Engineer: The target is a thioredoxin-dependent peroxiredoxin, and the binder is a small designed protein.
Target sequence: MASTPDLGVPAPDFTLPGIVLSGTEVERRDFTLSAHRGKPIVLAFYPGDDTPVCTKQMCAYNNELEKFADIGAEVWGISPQDLDSHEKFAQRHGLQQPLLADPAKTVIQQYGVGLKALGLKRSVFLVDAEGVLRWKHVATLGLKFQSVDTLTAQIAALA
Starting binder, the first parent: DEDEDEDEDEDEDEDEEDRKNKRMFFRRVRYYKKKYANDEKKLKKQLFYELNYYFGLPSEKELNNGFDYLVKQ

Folding the sequences together gives this model.
Amino acid sequence: MASTPDLGVPAPDFTLPGIVLSGTEVERRDFTLSAHRGKPIVLAFYPGDDTPVCTKQMCAYNNELEKFADIGAEVWGISPQDLDSHEKFAQRHGLQQPLLADPAKTVIQQYGVGLKALGLKRSVFLVDAEGVLRWKHVATLGLKFQSVDTLTAQIAALA
Amino acid sequence: DEDEDEDEDEDEDEDEEDRKNKRMFFRRVRYYKKKYANDEKKLKKQLFYELNYYFGLPSEKELNNGFDYLVKQ
Repeated sequence: MASTPDLGVPAPDFTLPGIVLSGTEVERRDFTLSAHRGKPIVLAFYPGDDTPVCTKQMCAYNNELEKFADIGAEVWGISPQDLDSHEKFAQRHGLQQPLLADPAKTVIQQYGVGLKALGLKRSVFLVDAEGVLRWKHVATLGLKFQSVDTLTAQIAALA
Repeated sequence: DEDEDEDEDEDEDEDEEDRKNKRMFFRRVRYYKKKYANDEKKLKKQLFYELNYYFGLPSEKELNNGFDYLVKQ
């Protein structure tokens, strides 16, 4: 199995299609990691739209998006489901963070969190304003996700 | 407990709660495989629930792949 990226080196770059919900309107666009220098980005890999723990995780981040914005950070959700699935997931739960689609699991494998038969490992990667991977948490089972307080503390520690 | 899953080198940041949840998940899988050894329909229903809840597998395609993996263990 591929290992996860090392801390202190540039996070692997990628371009993925994604959606952003604004009010009731959905915008579809590409997201390129290297095009978003100048602010920290939390990359949240989750196994599946509309599953119990993933819904709880994405809703928790959505409820505190203002807290991330106050410290200049963005949160991007990434999963294998396609844009149609992401739109329904976002619309059903009012999720305003970008949701990126990786149906081929190319980026999931690049980040070393893929599982052959069991989807992917729920994981979070903190990329700083210069594109360097500064913190990560990789879980095997989906019961636990990293809280907003943990994420914002790690972002604050970058200073 | 014995480790009978996709286990290889441990993830560097796996904490004690993750290890406990992993151990308990596979213990439940072993239990249900014995309990429903002669009732594949019930085994599939139960393991689909476990895969959806614990691994977040959202569709029948992913659930079938996970089920086939767990049964072959």
Both the structures and the outcomes here are computed: a structure prediction model's view of the interface sets every label, and no assay stands behind any of them. The first candidate carries D18E + N52S. What do those two residues do in the parent?

Analyst: D18, early in the binder's helix 1, rests against the target's A139. N52, in helix 2, only grazes the target's T51 and P52. The candidate ranks worse, so the parent stays. The model no longer places the binder confidently, so there are no new contacts to explain the drop, and the two replacements can't be separated.

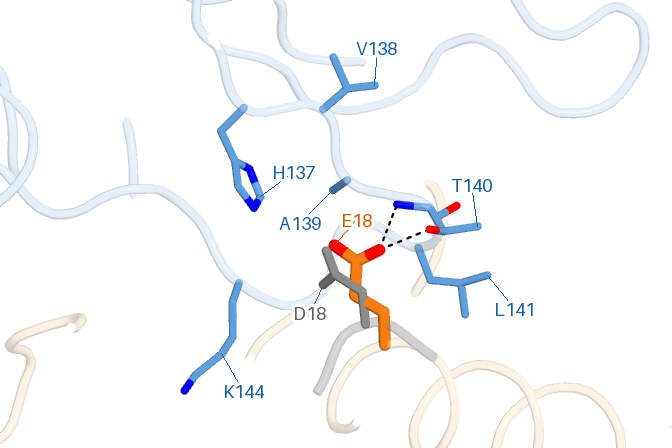
Close-up of D18E near the target's H137, A139 and L141, with the old side chain in gray, the new one in orange and the target's residues in blue. These views use one predicted model apiece and draw its polar contacts as dashes; the text follows the consensus of the predictions, so the two can differ.

Engineer: Next is D13Y + N52W, which puts two aromatic rings where there were small polar side chains.

Analyst: D13, in the binder's long acidic loop, lightly touches the target's K136 and V138, and N52 is as before. This candidate ranks better and becomes the parent. Y13 now lies against the target's L7 and K136, and W52 covers T51 and P52. The likely reason is size: both rings offer more surface than the side chains they replace. Which one matters more is unknown.

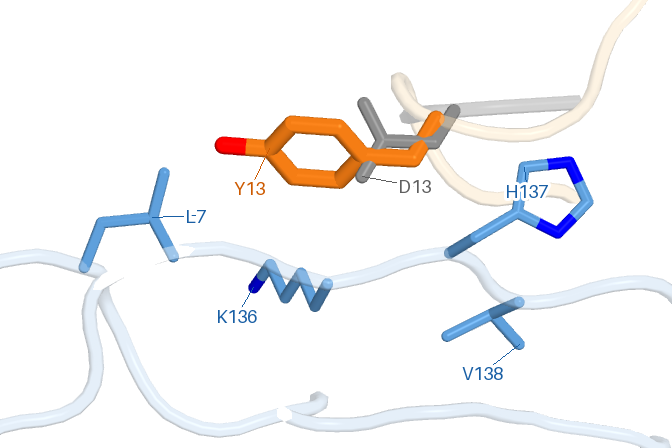
Close-up of D13Y beside the target's L7, K136, H137 and V138.

Engineer: From that parent, D18F + N21H + F55Y. Two of these are in helix 1 and one is in helix 2.

Analyst: D18 touches A139, N21 touches the target's L141 and L143, and F55 sits among L115, L118 and L141. Predicted binding is reduced, and the parent is kept. F18 actually gains H137 while holding A139, but H21 loses L141 and Y55 loses L115. One plausible cause is the tyrosine's hydroxyl, a polar group among leucines, though three replacements came together.

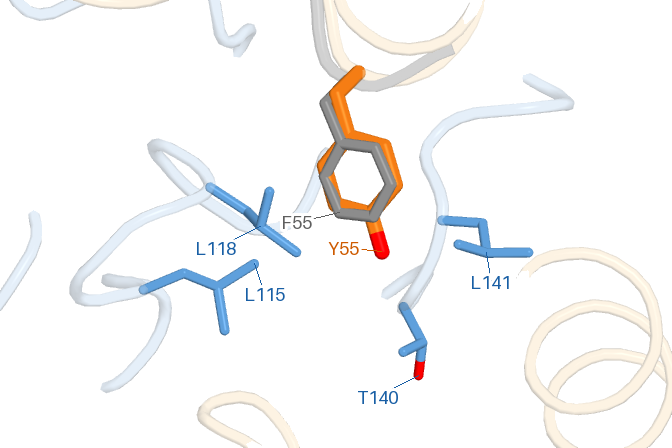
Close-up of F55Y near the target's L115, L118, T140 and L141.

Engineer: Then D9E + Y13F, both in the acidic loop. One lengthens an acid, and the other removes a hydroxyl.

Analyst: D9 barely reaches the target's K121, while Y13 covers L7 and K136. Predicted binding is essentially unchanged, so the parent stays. E9 now touches M1 at the target's start, F13 keeps K136 but not L7, and the binder's D11 gains a salt bridge with K121. Since phenylalanine is still aromatic, the ring may count for more than the hydroxyl at position 13.

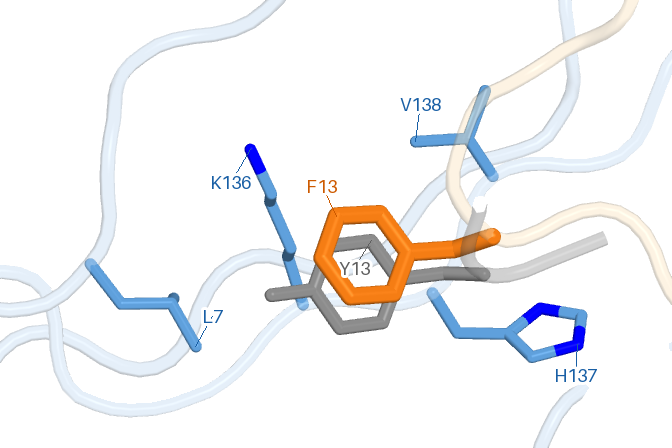
Close-up of Y13F beside the target's L7, K136, H137 and V138.

Engineer: D18R + F26I + N65D. This one puts a positive charge at position 18.

Analyst: D18 lies on A139, F26 in helix 1 brushes L118, and N65 in helix 3 brushes A117. The candidate ranks far worse, and the parent stands. No trustworthy placement of the binder remains, so contacts cannot assign blame. Charge is a reasonable suspicion: R18 swaps an acid for a base on a target surface that already carries lysines.

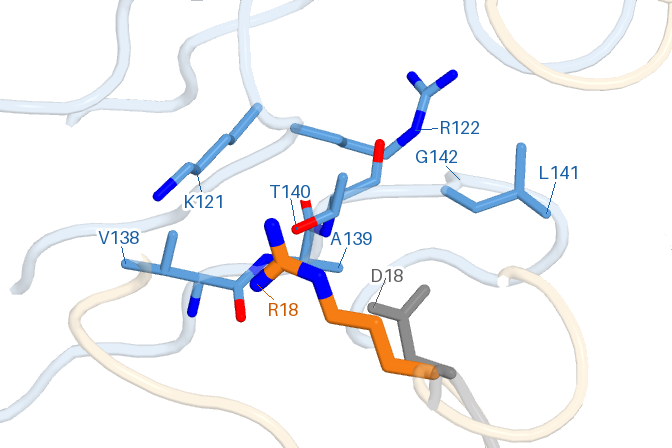
Close-up of D18R laid onto the earlier design's pose, near the target's K121, R122, A139 and L141.

Engineer: D11E + N21G. What is at stake there?

Analyst: In this parent, loop residue D11 hydrogen-bonds to the target's T4, and N21 covers L141 and L143. The candidate ranks about level, so the parent remains. E11 has no steady contact and G21 only skims L141. Both positions lose contact without a visible penalty, and the contacts do not explain why.

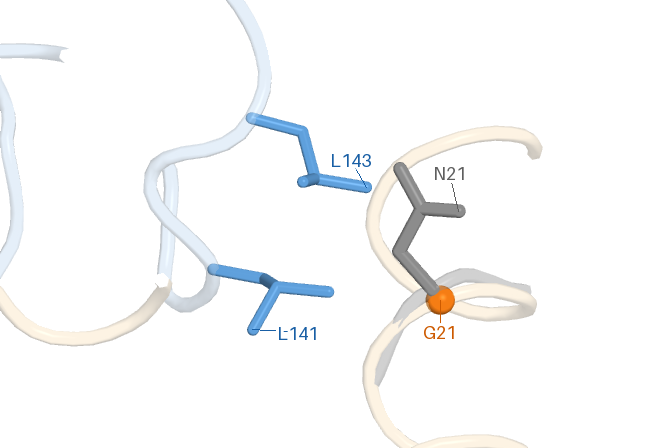
Close-up of N21G beside the target's L141 and L143.

Engineer: D18S + Y54R + Y69W, touching all three helices.

Analyst: D18 contacts A139, Y54 in helix 2 covers L141 and L143, and Y69 in helix 3 covers A117 and L118. This is expected to be a weaker binder, and the parent is unchanged. S18 barely meets A139 and R54 barely meets G142, while W69 keeps both of its partners. The charged arginine probably suits the two leucines less well than an aromatic ring, but S18 may share the cost.

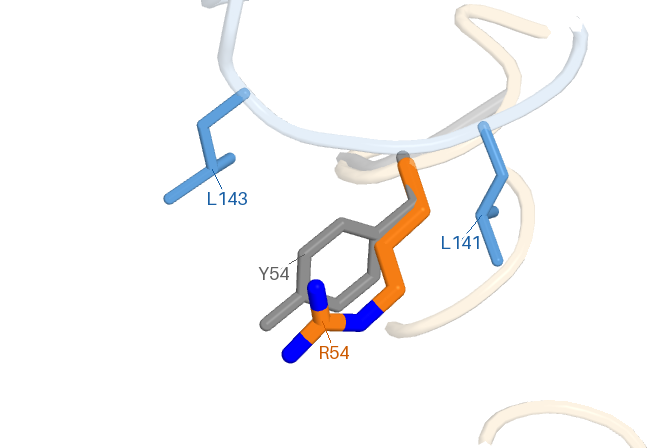
Close-up of Y54R beside the target's L141 and L143.

Engineer: Now D9E alone, without the change at position 13.

Analyst: D9 still only brushes K121. The candidate ranks about the same, and the parent carries on. E9 finds no steady partner on the target. With a single replacement the reading is clean: in this parent, the longer acid is predicted to be neutral, perhaps because the negative charge is the same.

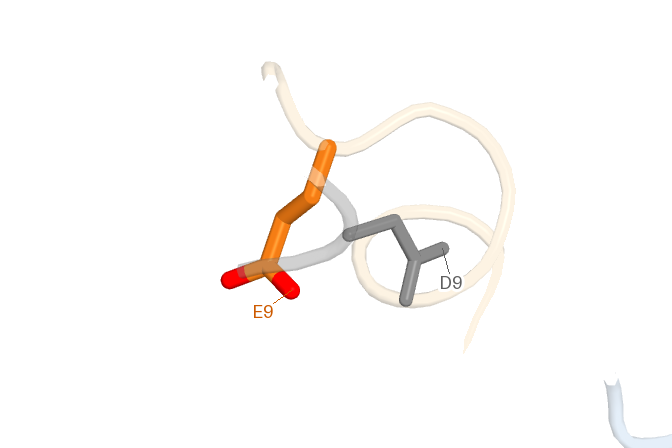
Close-up of D9E, with the old binder laid onto the new pose and no target residue close enough to be drawn.

Engineer: E6L + N21D + N65K. That removes one acid, adds another and brings in a lysine.

Analyst: E6, in the loop, has no steady contact in this parent. N21 covers L141 and L143, and N65 skims A117. The candidate ranks better and becomes the parent. L6 settles against L115, L118 and T140, D21 forms a salt bridge with the target's K144, and K65 hydrogen-bonds to the backbone of K116. The binder's D5 also gains contacts with K116 and A117. Nonpolar L6 plausibly suits a patch containing two leucines, but the credit is shared.

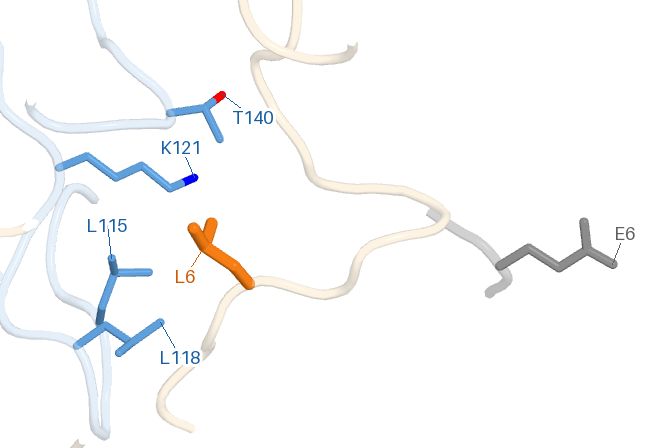
Close-up of E6L, with the old binder laid onto the new pose, near the target's L115, L118, K121 and T140.

Engineer: D11N + W52R + K61E on the new parent?

Analyst: D11 now holds a salt bridge with K121, W52 covers T51 and P52, and K61 in helix 3 touches nothing steadily. The candidate ranks lower, and the parent is retained. N11 has no steady contact, R52 trades its packing for a hydrogen bond to the backbone of D50, and E61 stays idle. An uncharged asparagine cannot keep the salt bridge, which may be part of the loss.

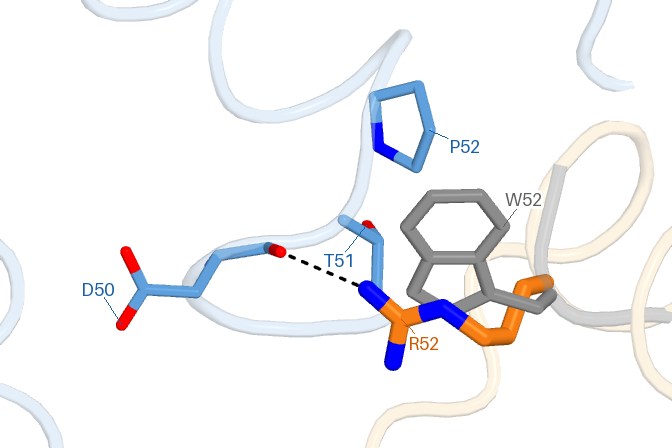
Close-up of W52R beside the target's D50, T51 and P52.

Engineer: F55L by itself. That is a smaller side chain, but still nonpolar.

Analyst: F55 rests on L118 and L141. The candidate ranks better and becomes the parent, with the effect isolated to this position. L55 keeps the same two leucines. Elsewhere, D18 gains a hydrogen bond to H137 and Y53 reaches V53. A slimmer side chain may let its neighbors settle closer, though the contacts at position 55 itself hardly explain the gain.

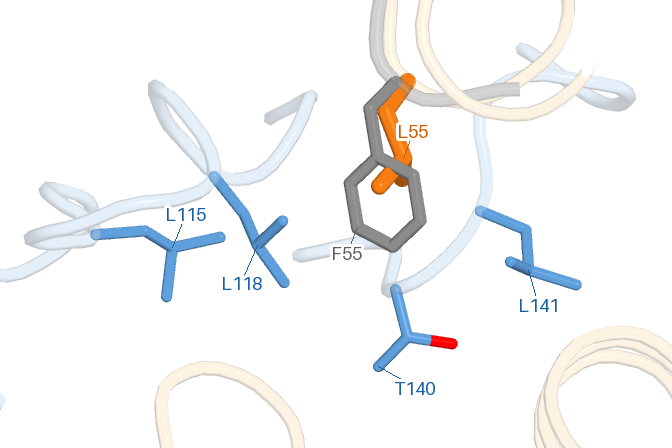
Close-up of F55L near the target's L115, L118, T140 and L141.

Engineer: Y54K + L55I + L57Y, a cluster at the end of helix 2 and just past it.

Analyst: Y54 packs on L143 and pairs with G142 backbone to backbone, L55 covers L118 and L141, and L57 covers L118. Predicted binding is much reduced, so the parent holds. K54 keeps L143 but loses the G142 pairing, and I55 loses L118. Y57 gains contacts along L118 and G119, so more contact in one spot does not rescue the candidate. Lysine's charge beside L143 is one possible cost among the three.

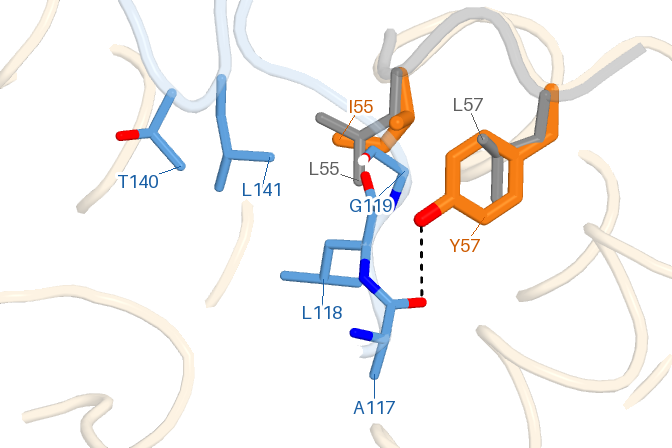
Close-up of L57Y and L55I near the target's A117, L118, G119 and L141.

Engineer: E14D + Y53F + P58F?

Analyst: E14 in the loop touches T140, Y53 touches P52 and V53, and P58 touches G48 and Q81. The candidate ranks worse, and the parent stays. D14 barely grazes V138, F58 loses G48, and D5 drops its contacts with L115, K116 and A117. F53 keeps its partners, and F25 and F26 each gain a leucine. Aspartate's shorter side chain may reach too little at 14, but the mix hides the main cause.

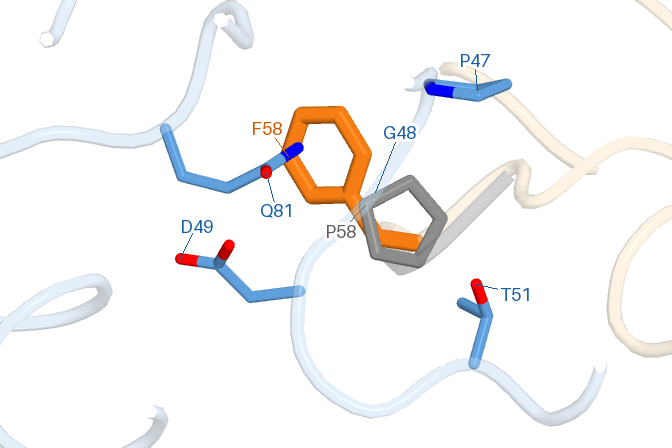
Close-up of P58F near the target's P47, G48, D49, T51 and Q81.

Engineer: L6A + L51P + L55Y.

Analyst: L6 covers L118 and T140, L51 in helix 2 brushes L118, and L55 covers L118 and L141. This candidate ranks far worse, leaving the parent in place. The model finds no dependable pose. Proline generally disrupts a helix, so L51P is a fair suspect, but losing L6's bulk or adding a hydroxyl at 55 could also contribute.

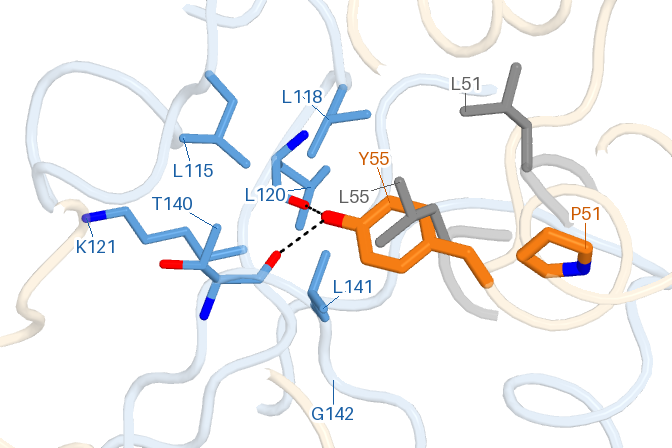
Close-up of L55Y and L51P near the target's L115, L118, T140 and L141.

Engineer: E17D + G56S. One acid gets shorter, and a glycine gains a side chain.

Analyst: E17 in helix 1 forms a salt bridge with K144, and G56 pairs with G48 backbone to backbone. Predicted binding is about unchanged, and the parent remains. D17 barely touches K144. S56 keeps the G48 pairing and adds P47, T51 and a hydrogen bond to R122, while D11 loses its salt bridge with K121. Gains and losses may simply offset each other.

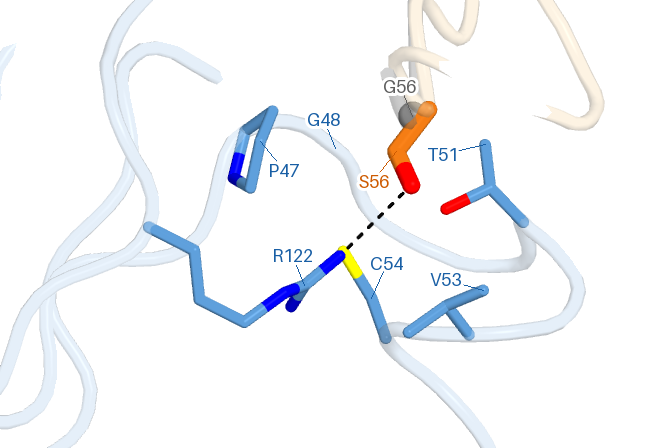
Close-up of G56S near the target's P47, G48, T51 and R122.

Engineer: D9E + D15T + K22R. Position 9 returns, this time in company.

Analyst: D9 has no steady contact, D15 in the loop barely touches H137, and K22 in helix 1 rests on T140. The candidate ranks better and becomes the parent. E9 now makes a salt bridge with K121, R22 covers both T140 and L141, and T15 touches nothing steadily. D3 takes over contacts with L115 and K116 that D5 held. Arginine's larger side chain may help it cover more, but no replacement can be credited alone.

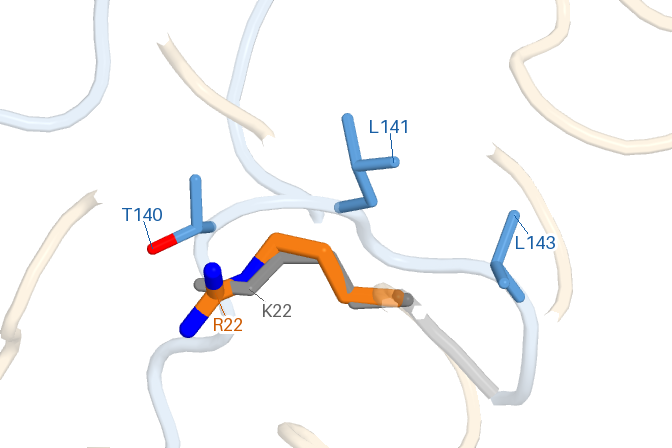
Close-up of K22R near the target's T140, L141 and L143.

Engineer: Y53L + L55A + Y69W?

Analyst: Y53 packs on P52 and V53 and hydrogen-bonds to K56, L55 touches L118, L141 and L143, and Y69 covers A117 and L118. The candidate ranks about the same, so the parent stays. L53 holds P52 and gains L143, A55 only grazes its surroundings, and W69 keeps its partners. D21 picks up G142 and L143, while E17 loses K144. That exchange may balance out the smaller side chain at 55.

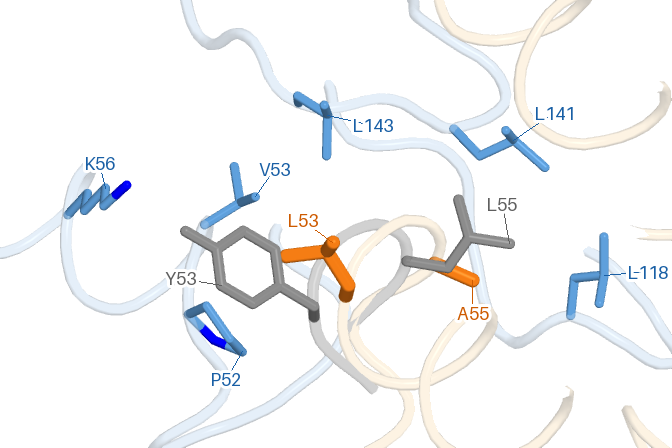
Close-up of Y53L and L55A near the target's P52, V53, L118 and L141.

Engineer: D3H + L6K + E14W, all in the acidic loop.

Analyst: D3 touches L115 and K116 and hydrogen-bonds to the backbone of K116 and A117. L6 covers L115, L118 and T140. E14 packs on A139 and hydrogen-bonds to T140. The candidate is expected to be a weaker binder, and the parent is kept. H3 has no steady contact, K6 barely meets L115, and W14 keeps T140 only by packing. Two acids are gone from a lysine-rich surface and a charge replaces L6, so lost charge pairing and lost nonpolar contact are both plausible causes.

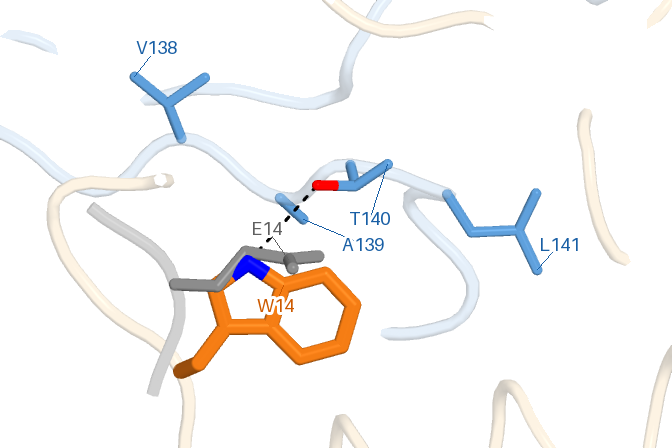
Close-up of E14W near the target's V138, A139, T140 and L141.

Engineer: So which design stands at the end?

Analyst: The parent made by D9E + D15T + K22R is the overall best, and it ranks far better than the starting binder.
Final binder sequence: DEDEDLDEEEDEYETEEDRKDRRMFFRRVRYYKKKYANDEKKLKKQLFYELWYYLGLPSEKELNKGFDYLVKQ

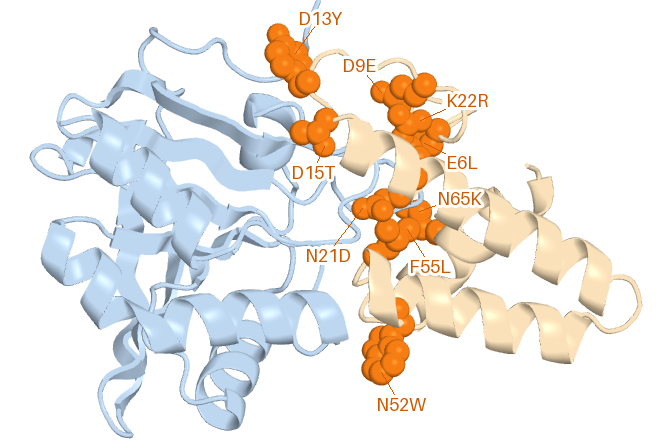
The whole final complex, with the target in pale blue, the binder in pale orange and the side chains that differ from the start as orange spheres.

Engineer: What does this target want from a binder?

Analyst: The predictions favor three things. First, acids facing the target's lysines: E9 and D11 pair with K121, and E17 and D21 with K144. Not every acid is essential, since D11E and E17D each sat in a neutral candidate. D18 looks the most sensitive: candidates with E, F, R or S there all ranked lower, though always alongside other replacements.

Second, nonpolar side chains over the target's leucines L115, L118, L141 and L143. Leucine at 55 has the clearest support, because F55L was tested alone. Tyrosine there appeared only in losing candidates, yet alanine appeared in a neutral one. Leucine at 6 is favored over alanine or lysine, and Y54 over arginine or lysine, all within mixed candidates.

Third, aromatic rings at the edges: Y13 or F13 by K136, and W52 over T51 and P52, where serine and arginine both came with lower ranks. At 69, tryptophan keeps tyrosine's contacts, but its candidates gave mixed results.

What to avoid, on this evidence, is positive charge at 18, 54 or 6, proline within helix 2, and judging a replacement by its own contacts alone. F18 and Y57 both gained partners in candidates that ranked lower.